The target, bacterial translation initiation factor IF-1: MPRKARYREREKEGEGKKKETIEADGTIIKALPNAMFRVRLDTGHEVLAHISGKMRVYYIRILLGDRVRVELSPYDLTRGRITYRYK

The starting design, an 85-residue minibinder: SRFEREKAKVLKKIEKIAKGKSKYKPSKPERKVAKAIYKALKKARTLRDIERVERKIRRLAKKEGVKNLQIFLDILVLKVKRKLQ

The predicted pose of the binder on its target:
């Protein structure tokens, strides 16, 4: 009953649902309440981003100055979801 | 080339906006700007060309008041630009 095997089965299912988003890289410039962050994209634009549920499950900590990947909603590109923290 | 492959991918996304087929449901001003940027990007071959496209995005998006589209286009064109470096 290893949790890894069960989790891997669900991982494939989740990947098939996100084909209409746009990804951008940026830097954390401010931590806000409720796991929200202000991110300066490499383009210079600032967006408001929430940490992804996946990163919460993996206990990924986000700090000022961290480099992150943001998945942006096609309906509001000033808001996004942080999906990865670069080393 | 990686540049041409990325440019083709980006052009396809911009074309959807220009034709009004995006989930975003772009306004008429947004479609107008997207069409102009599509034409400019399609001809771009050098870093200078891409930088001219970036300036055009800023100028047209400000003129037409389409900030959300500006963010979208800036992200996409930067991806293309990075394949030249």
């Amino acid at each position: 009953m290893p949790r890894k095997a069960r989790y891997r089965e669900r991982e494939k299912e989740g990947e098939g649902k996100k084909k209409e988003t746009i990804e951008a890289d940026g830097t954390i410039i401010k931590a806000l309440p409720n796991a929200m962050f202000r991110v300066r994209l490499d383009t210079g634009h600032e967006v408001l981003a929430h940490i992804s549920g996946k990163m919460r499950v993996y206990y990924i900590r986000i700090l000022l100055g961290d480099r992150v990947r943001v998945e942006l909603s096609p309906y509001d590109l000033t808001r996004g979801r942080i999906t990865y923290r670069y080393k | 080339s990686r540049f041409e492959r990325e440019k083709a991918k980006v052009l396809k996304k911009i074309e959807k906006i220009a034709k009004g087929k995006s989930k975003y449901k772009p306004s008429k001003p947004e479609r107008k700007v997207a069409k102009a940027i599509y034409k400019a990007l399609k001809k771009a071959r050098t870093l200078r060309d891409i930088e001219r496209v970036e300036r055009k995005i800023r100028r047209l998006a400000k003129k037409e008041g389409v900030k959300n589209l500006q963010i979208f286009l800036d992200i996409l064109v930067l991806k293309v630009k990075r394949k030249l470096q």

The site spans target strands and loops, with hydrophobic Ile22, Ala24, Leu41 and Leu77, polar Thr43 and His45, and acidic Glu20, Asp25 and Asp42. The binder meets it with its fourth helix (edited positions 67 to 83) and a loop (23 to 25).

All structures and binding outcomes here are computed, not measured. Each step edits the incumbent, the best design so far, and is judged against it. Edited residues are always the binder's, and the partners they touch are the target's.

What comes of changing tyrosine 24 to leucine and leucine 78 to valine? Tyr24 rests on target Tyr75, and Leu78 on Asp42 and Thr43.

The pair is computed to be strongly unfavorable. The binder shifts, Leu24 meets Pro74 instead, and Val78 keeps only Thr43. The smaller side chains probably fall short of their former partners.

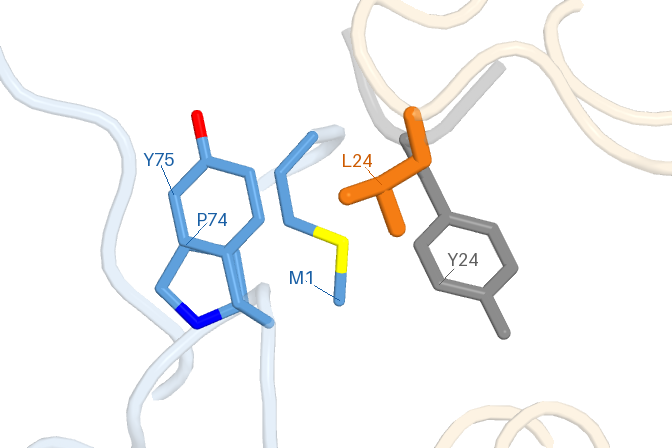
Tyrosine 24 to leucine near target Pro74 and Tyr75, with the old side chain gray, the new orange and target residues blue. In every panel, a dashed line is a polar contact in that particular model; the discussion ignores those that don't recur across predictions.

How does the design fare with glutamine 70 to lysine and arginine 82 to lysine? Gln70 lies against target His45, while Arg82 forms salt bridges with Asp25 and Asp42.

This step is computed to be unfavorable. Lys70 only grazes His45, and Lys82 bridges to Asp42 alone. Lysine may be a poor substitute for arginine's broad charged group, though either edit could be responsible.

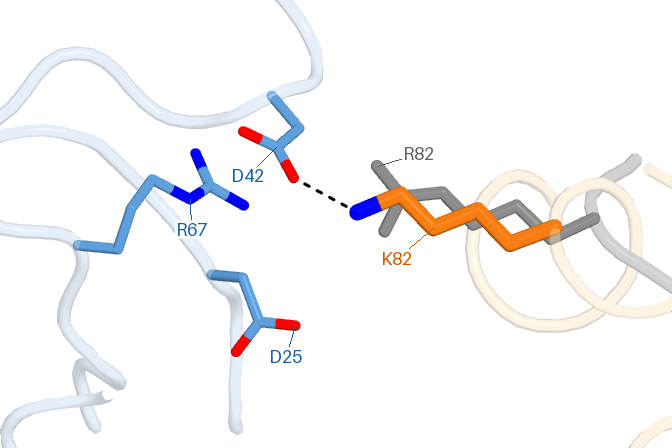
Arginine 82 to lysine, with target Asp25, Asp42 and Arg67.

What about phenylalanine 72 to tyrosine with isoleucine 75 to arginine? Phe72 touches target Ile22 and Leu77, and Ile75 touches Ile22, Ala24 and Leu41.

The computed result is strongly unfavorable. No reliable binding arrangement emerges. Burying arginine's charge among hydrophobic residues is a plausible cause, and tyrosine's hydroxyl may add to the cost.

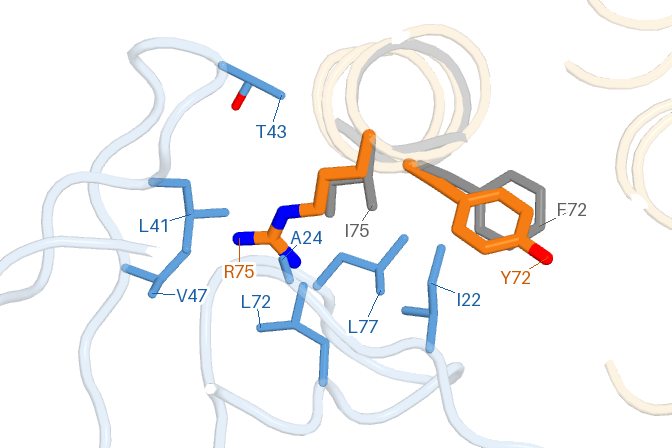
Isoleucine 75 to arginine and phenylalanine 72 to tyrosine, overlaid on the earlier pose near target Ile22, Ala24 and Leu77.

Binder Leu76 contacts target Ile22, and Arg82 pairs with Asp25 and Asp42. What follows from leucine 76 to phenylalanine and arginine 82 to valine?

Together they are computed to be strongly unfavorable, and the binder's placement becomes uncertain. Valine cannot form salt bridges, and the larger ring may fit poorly.

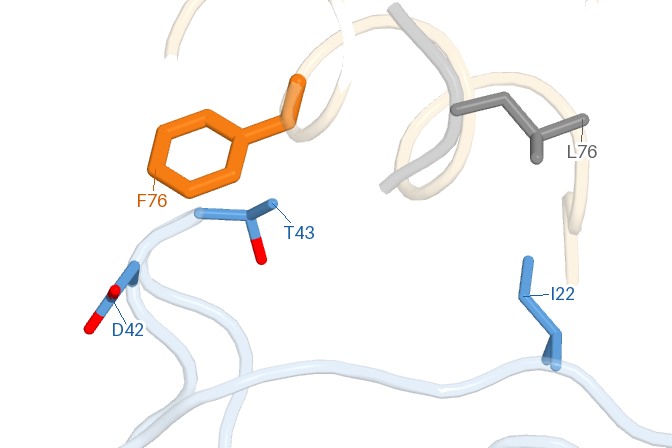
Leucine 76 to phenylalanine, overlaid on the earlier pose with target Ile22, Asp42 and Thr43.

What happens with aspartate 74 to phenylalanine and leucine 76 to glutamine? Asp74 touches target Thr43 and hydrogen-bonds to His45, while Leu76 leans on Ile22.

The change is computed to be unfavorable. Phe74 keeps only Thr43, Gln76 has no lasting contact, and binder Ile75 leaves Ile22 and Leu41. The missing His45 hydrogen bond may contribute.

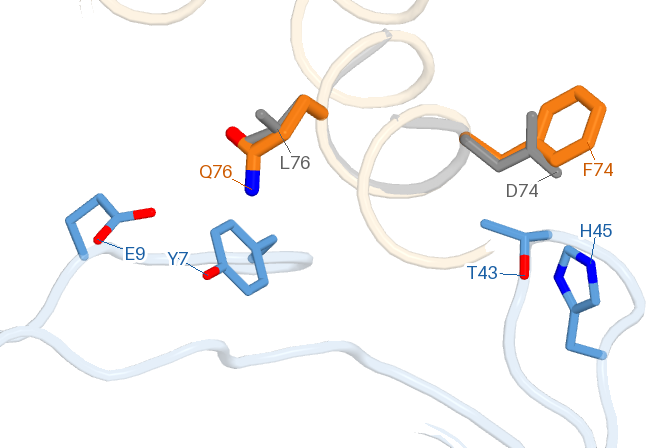
Aspartate 74 to phenylalanine and leucine 76 to glutamine, with target Thr43 and His45.

How do asparagine 68 to leucine and lysine 79 to histidine compare with the incumbent? Asn68 sits against target Leu77 and hydrogen-bonds to its backbone, and Lys79 bonds to the backbone of Glu23.

They are computed to be highly unfavorable. His79 retains its backbone bond, but Leu68 merely brushes Leu77. Suspicion falls on losing asparagine's amide, whose bond a hydrocarbon side chain cannot supply.

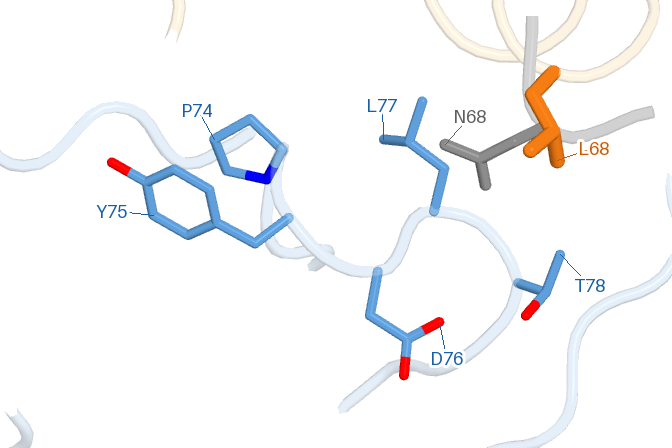
Asparagine 68 to leucine beside the target loop from Pro74 to Thr78.

And asparagine 68 to phenylalanine with phenylalanine 72 to valine? Both original residues touch target Leu77, with Asn68 bonding to its backbone and Phe72 also reaching Ile22.

This combination is computed to be unfavorable. Both positions keep their packing partners, while binder Tyr24 moves from Tyr75 to Ile22. The Leu77 backbone bond disappears, suggesting that packing alone does not replace it.

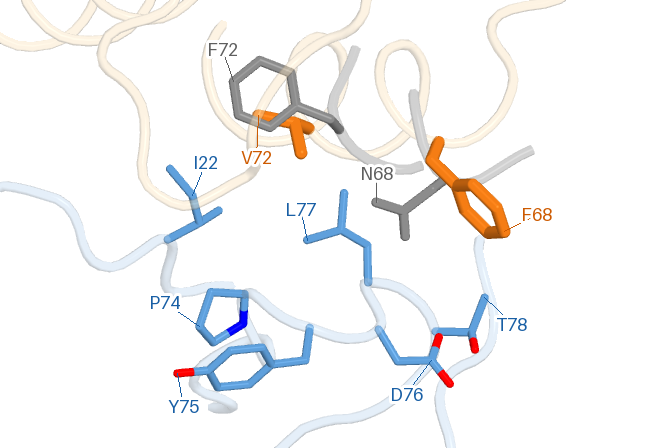
Asparagine 68 to phenylalanine and phenylalanine 72 to valine, with target Ile22 and Leu77.

What is the effect of leucine 76 to glutamine and lysine 79 to arginine? Leu76 touches target Ile22, and Lys79 bonds to the Glu23 backbone.

The effect is computed to be favorable, and both edits enter the incumbent. Neither new residue holds a steady contact. The binder shifts so that its Ile71 gains Thr78 while its Ile75 loses Ile22 and Leu41. These contacts do not clearly explain the gain.

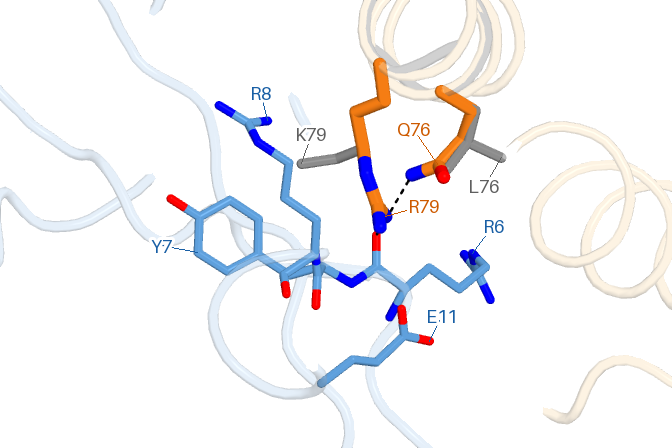
Lysine 79 to arginine and leucine 76 to glutamine, with target Arg6, Tyr7, Arg8 and Glu11.

Binder Ile71 now touches target His45, Leu77 and Thr78, while Asp74 meets Thr43 and bonds to His45. What of isoleucine 71 to methionine and aspartate 74 to glutamine?

The step is computed to be strongly unfavorable, leaving no dependable pose. Longer, more flexible side chains may disturb the fit around His45.

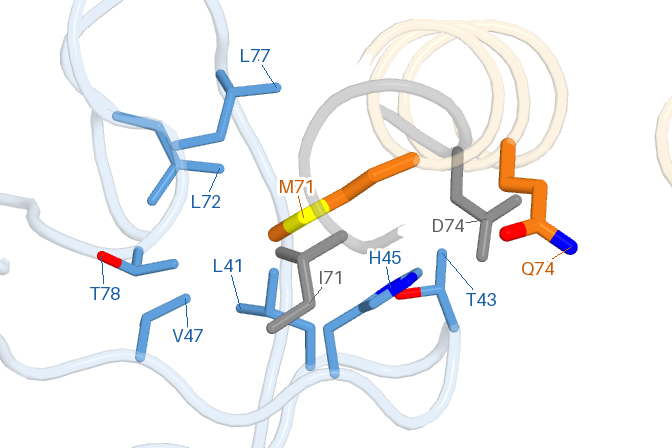
Isoleucine 71 to methionine and aspartate 74 to glutamine, with target Thr43, His45 and Leu77.

Where do asparagine 68 to lysine and phenylalanine 72 to leucine lead? Asn68 bonds to the target's Leu77 backbone, and Phe72 rests on Ile22.

They lead to a strongly unfavorable computed outcome. In a shifted pose, Leu72 keeps Ile22, but Lys68 only skims Tyr75 and Leu77, and binder Lys67 loses a hydrogen bond to His45. Losing the backbone bond again seems a likely contributor.

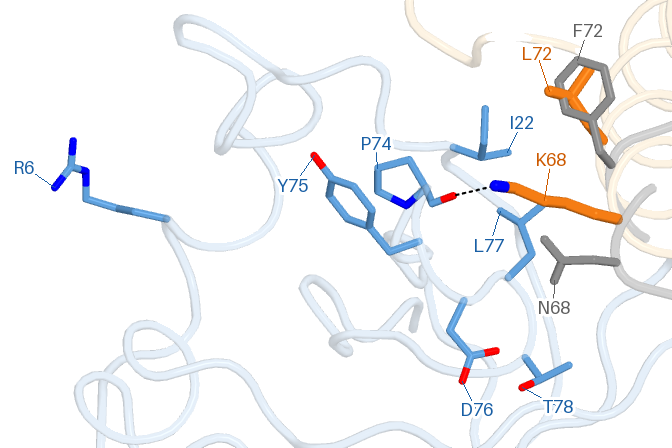
Asparagine 68 to lysine and phenylalanine 72 to leucine, with target Ile22, Tyr75 and Leu77.

What results from glutamine 70 to glutamate and lysine 83 to glutamine? Gln70 lies against target His45, and Lys83 has no regular partner.

These edits are computed to be favorable, and both are carried forward. Glu70 still touches His45 and Gln83 remains free, so the contacts offer no explanation. Reducing the binder's abundant positive charge may help.

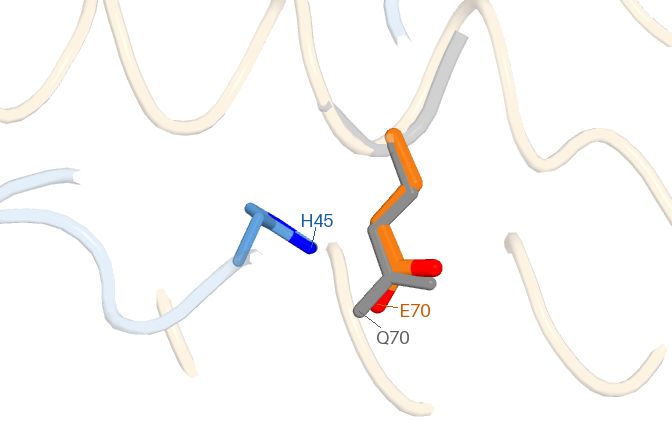
Glutamine 70 to glutamate beside target His45.

How about lysine 67 to glutamine and asparagine 68 to phenylalanine? Lys67 now just brushes target His45, while Asn68 bonds to the Leu77 backbone.

The variant is computed to be highly unfavorable. Gln67 has no stable contact, Phe68 touches Arg6, Asp76 and Leu77, and binder Ile71 loses Thr78. The ring's wider contact apparently cannot offset the losses, which include the backbone bond.

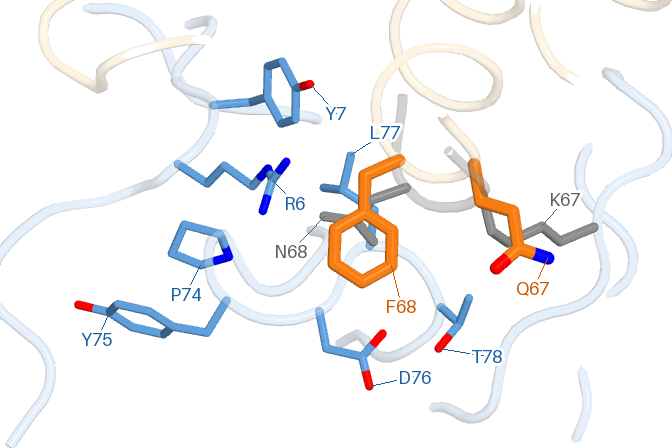
Asparagine 68 to phenylalanine and lysine 67 to glutamine, with target Arg6, Asp76 and Leu77.

Binder Tyr24 lies on target Pro74 and Tyr75, and Asp74 on Thr43 and His45. What do tyrosine 24 to phenylalanine and aspartate 74 to tyrosine do?

Their computed effect is strongly unfavorable. Phe24 trades Tyr75 for Ile22. Tyr74 keeps both neighbors but lacks the His45 hydrogen bond, and binder Glu70 loses His45. A bulky ring may disrupt this polar patch, though the loop edit could also matter.

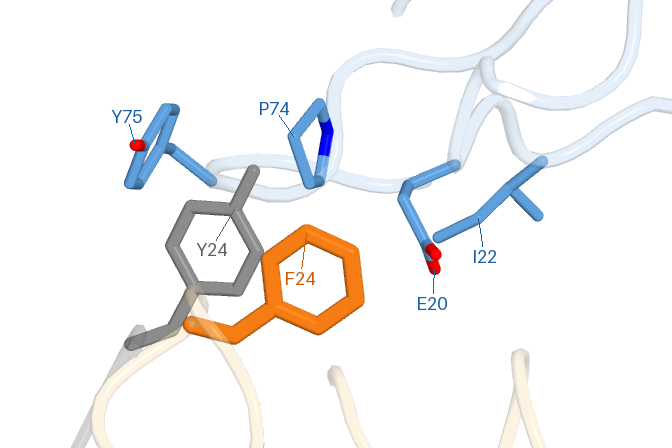
Tyrosine 24 to phenylalanine, with target Glu20, Ile22, Pro74 and Tyr75.

What follows from leucine 78 to glutamine and arginine 79 to asparagine? Leu78 covers target Asp42 and Thr43, while Arg79 has no steady partner.

This pair is computed to be strongly unfavorable. The binder moves, Gln78 retains only Thr43, and Asn79 stays unengaged. As with valine earlier, position 78 loses Asp42, hinting that leucine's shape suits this spot.

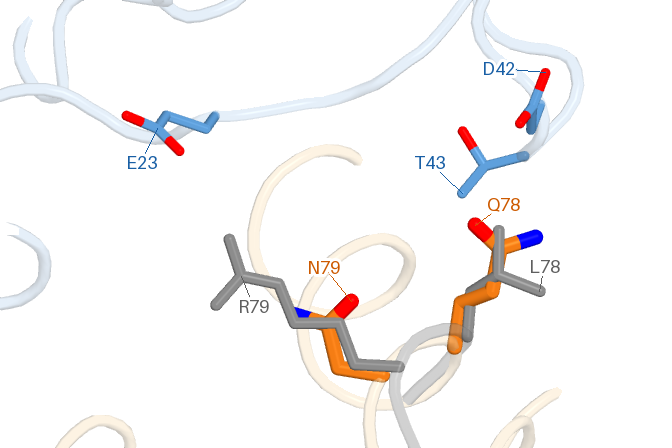
Leucine 78 to glutamine and arginine 79 to asparagine, with target Glu23, Asp42 and Thr43.

How does the design respond to lysine 23 to tyrosine and asparagine 68 to tryptophan? Lys23 grazes target Glu20, and Asn68 bonds to the Leu77 backbone.

The response is computed to be highly unfavorable. Tyr23 makes a backbone hydrogen bond with Glu20, while Trp68 touches Ile22, Ser73, Pro74 and Leu77 and bonds to the Ser73 backbone. Yet the Leu77 bond goes and the pose shifts, costing binder Ile71 and Asp74 some packing. The new contacts may displace better ones.

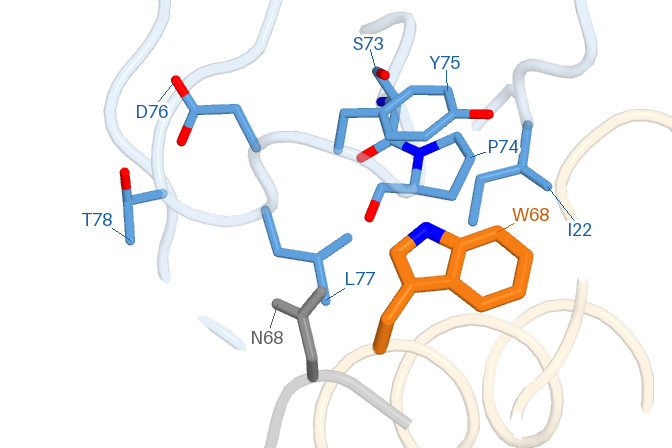
Asparagine 68 to tryptophan, with target Ile22, Ser73, Pro74 and Leu77.

What about isoleucine 71 to tyrosine and aspartate 74 to threonine? Ile71 sits among target His45, Leu77 and Thr78, and Asp74 against Thr43 and His45.

The step is computed to be strongly unfavorable, and the binder cannot be placed with confidence. Tyrosine may crowd the site, while threonine may fail to reproduce aspartate's bond.

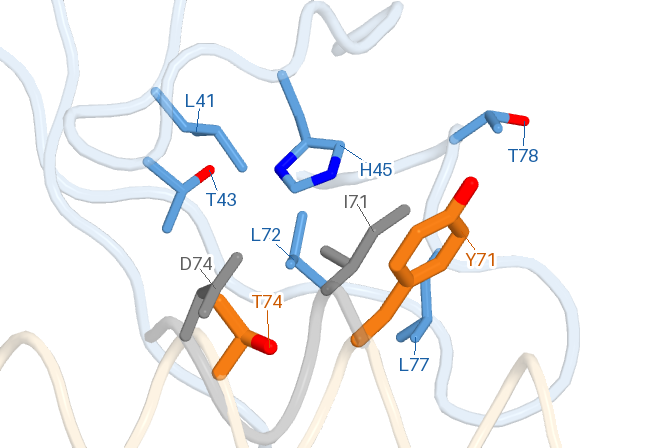
Isoleucine 71 to tyrosine and aspartate 74 to threonine, with target Thr43, His45 and Leu77.

Binder Glu70 and Asp74 both touch target His45, with Asp74 bonding to it and meeting Thr43. What comes of glutamate 70 to glycine and aspartate 74 to methionine?

The computed outcome is strongly unfavorable. The pose changes, Gly70 loses contact, and Met74 keeps its neighbors without the hydrogen bond. Removing both acids near His45 probably hurts, and glycine may loosen the helix.

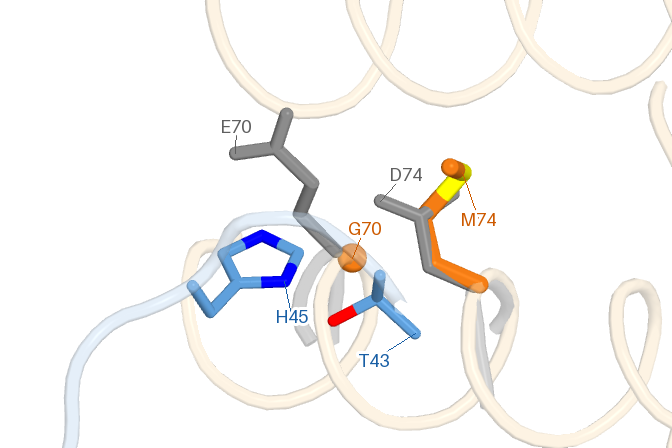
Aspartate 74 to methionine and glutamate 70 to glycine, with target Thr43 and His45.

What happens with glutamate 6 to glutamine, in the first helix, and lysine 25 to phenylalanine, in the loop? Neither original residue touches the target consistently.

The change is computed to be favorable, and the incumbent takes both edits. Phe25 settles on target Leu77, binder Tyr24 gains Glu20, and Gln6 stays free. Added hydrophobic packing is the likeliest reason, although the edits are not tested separately.

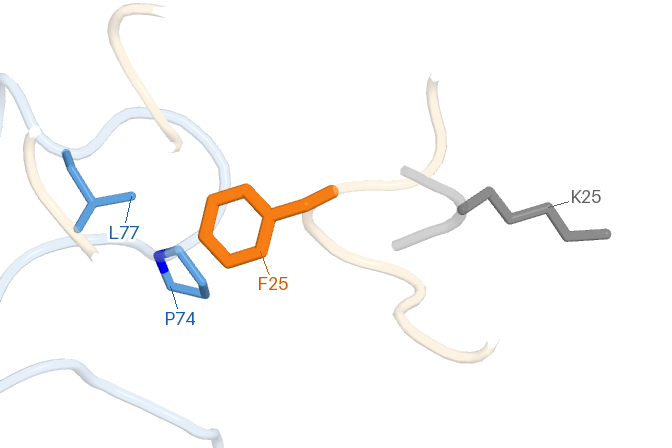
Lysine 25 to phenylalanine, with target Pro74 and Leu77.

How do isoleucine 75 to valine and arginine 82 to tyrosine fare? In this incumbent, Ile75 touches target Ile22 and Ala24, and Arg82 pairs with Asp42 near the like-charged Arg67.

They are computed to be strongly unfavorable. The binder shifts, Val75 keeps only Ala24, and Tyr82 lies against target Tyr7 and hydrogen-bonds to it. The lost salt bridge and thinner packing probably outweigh that new contact.

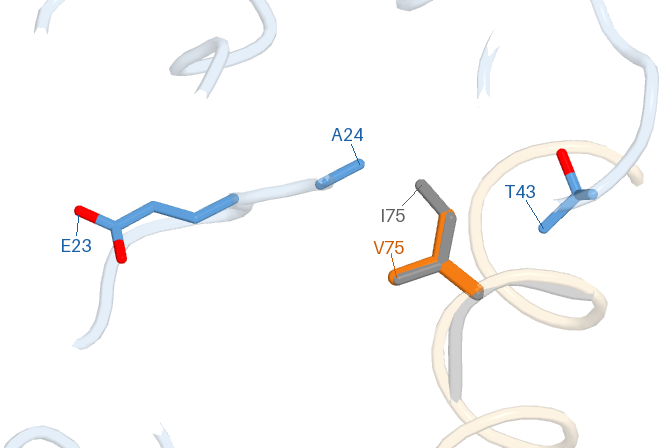
Isoleucine 75 to valine, with target Glu23, Ala24 and Thr43.

The best design overall carries glutamate 6 to glutamine, lysine 25 to phenylalanine, glutamine 70 to glutamate, leucine 76 to glutamine, lysine 79 to arginine and lysine 83 to glutamine. It is computed to be far more favorable than the start, with a confidently predicted interface.

Its sequence: SRFERQKAKVLKKIEKIAKGKSKYFPSKPERKVAKAIYKALKKARTLRDIERVERKIRRLAKKEGVKNLEIFLDIQVLRVKRQLQ

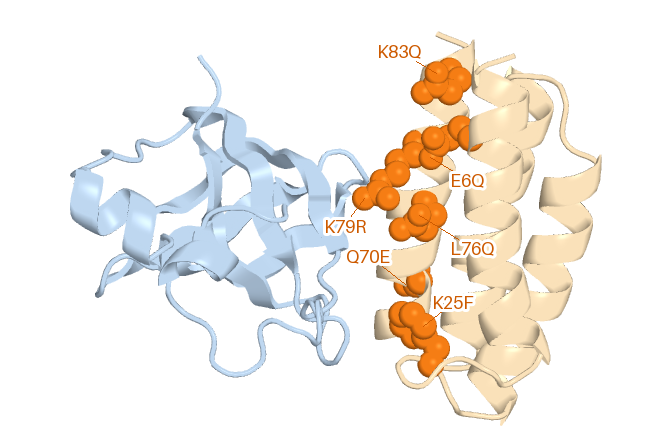
The final complex, with the target pale blue, the binder pale orange and side chains that differ from the start as orange spheres.

Against this target, the predictions favor a helix with well-fitted hydrophobic side chains: binder Ile71 on target His45 and Leu77, Phe72 on Ile22, Ile75 on Ile22 and Ala24, and Leu78 on Asp42 and Thr43. Around these they favor specific polar groups: a small amide at 68 for the Pro74 and Leu77 backbone, acids at 70 and 74 beside His45, and arginine at 82 for Asp42. In the final model, binder Lys67 also bonds to His45 and Arg79 to the Glu23 backbone, while aromatic loop residues 24 and 25 cover Glu20, Pro74, Tyr75 and Leu77.

The predictions disfavor replacing the hydrogen-bonding residues at 68 and 74, lengthening 71, shrinking 72, 75 or 78, charging 75, and giving up arginine at 82. Because the edits come in pairs, each of these preferences remains an inference.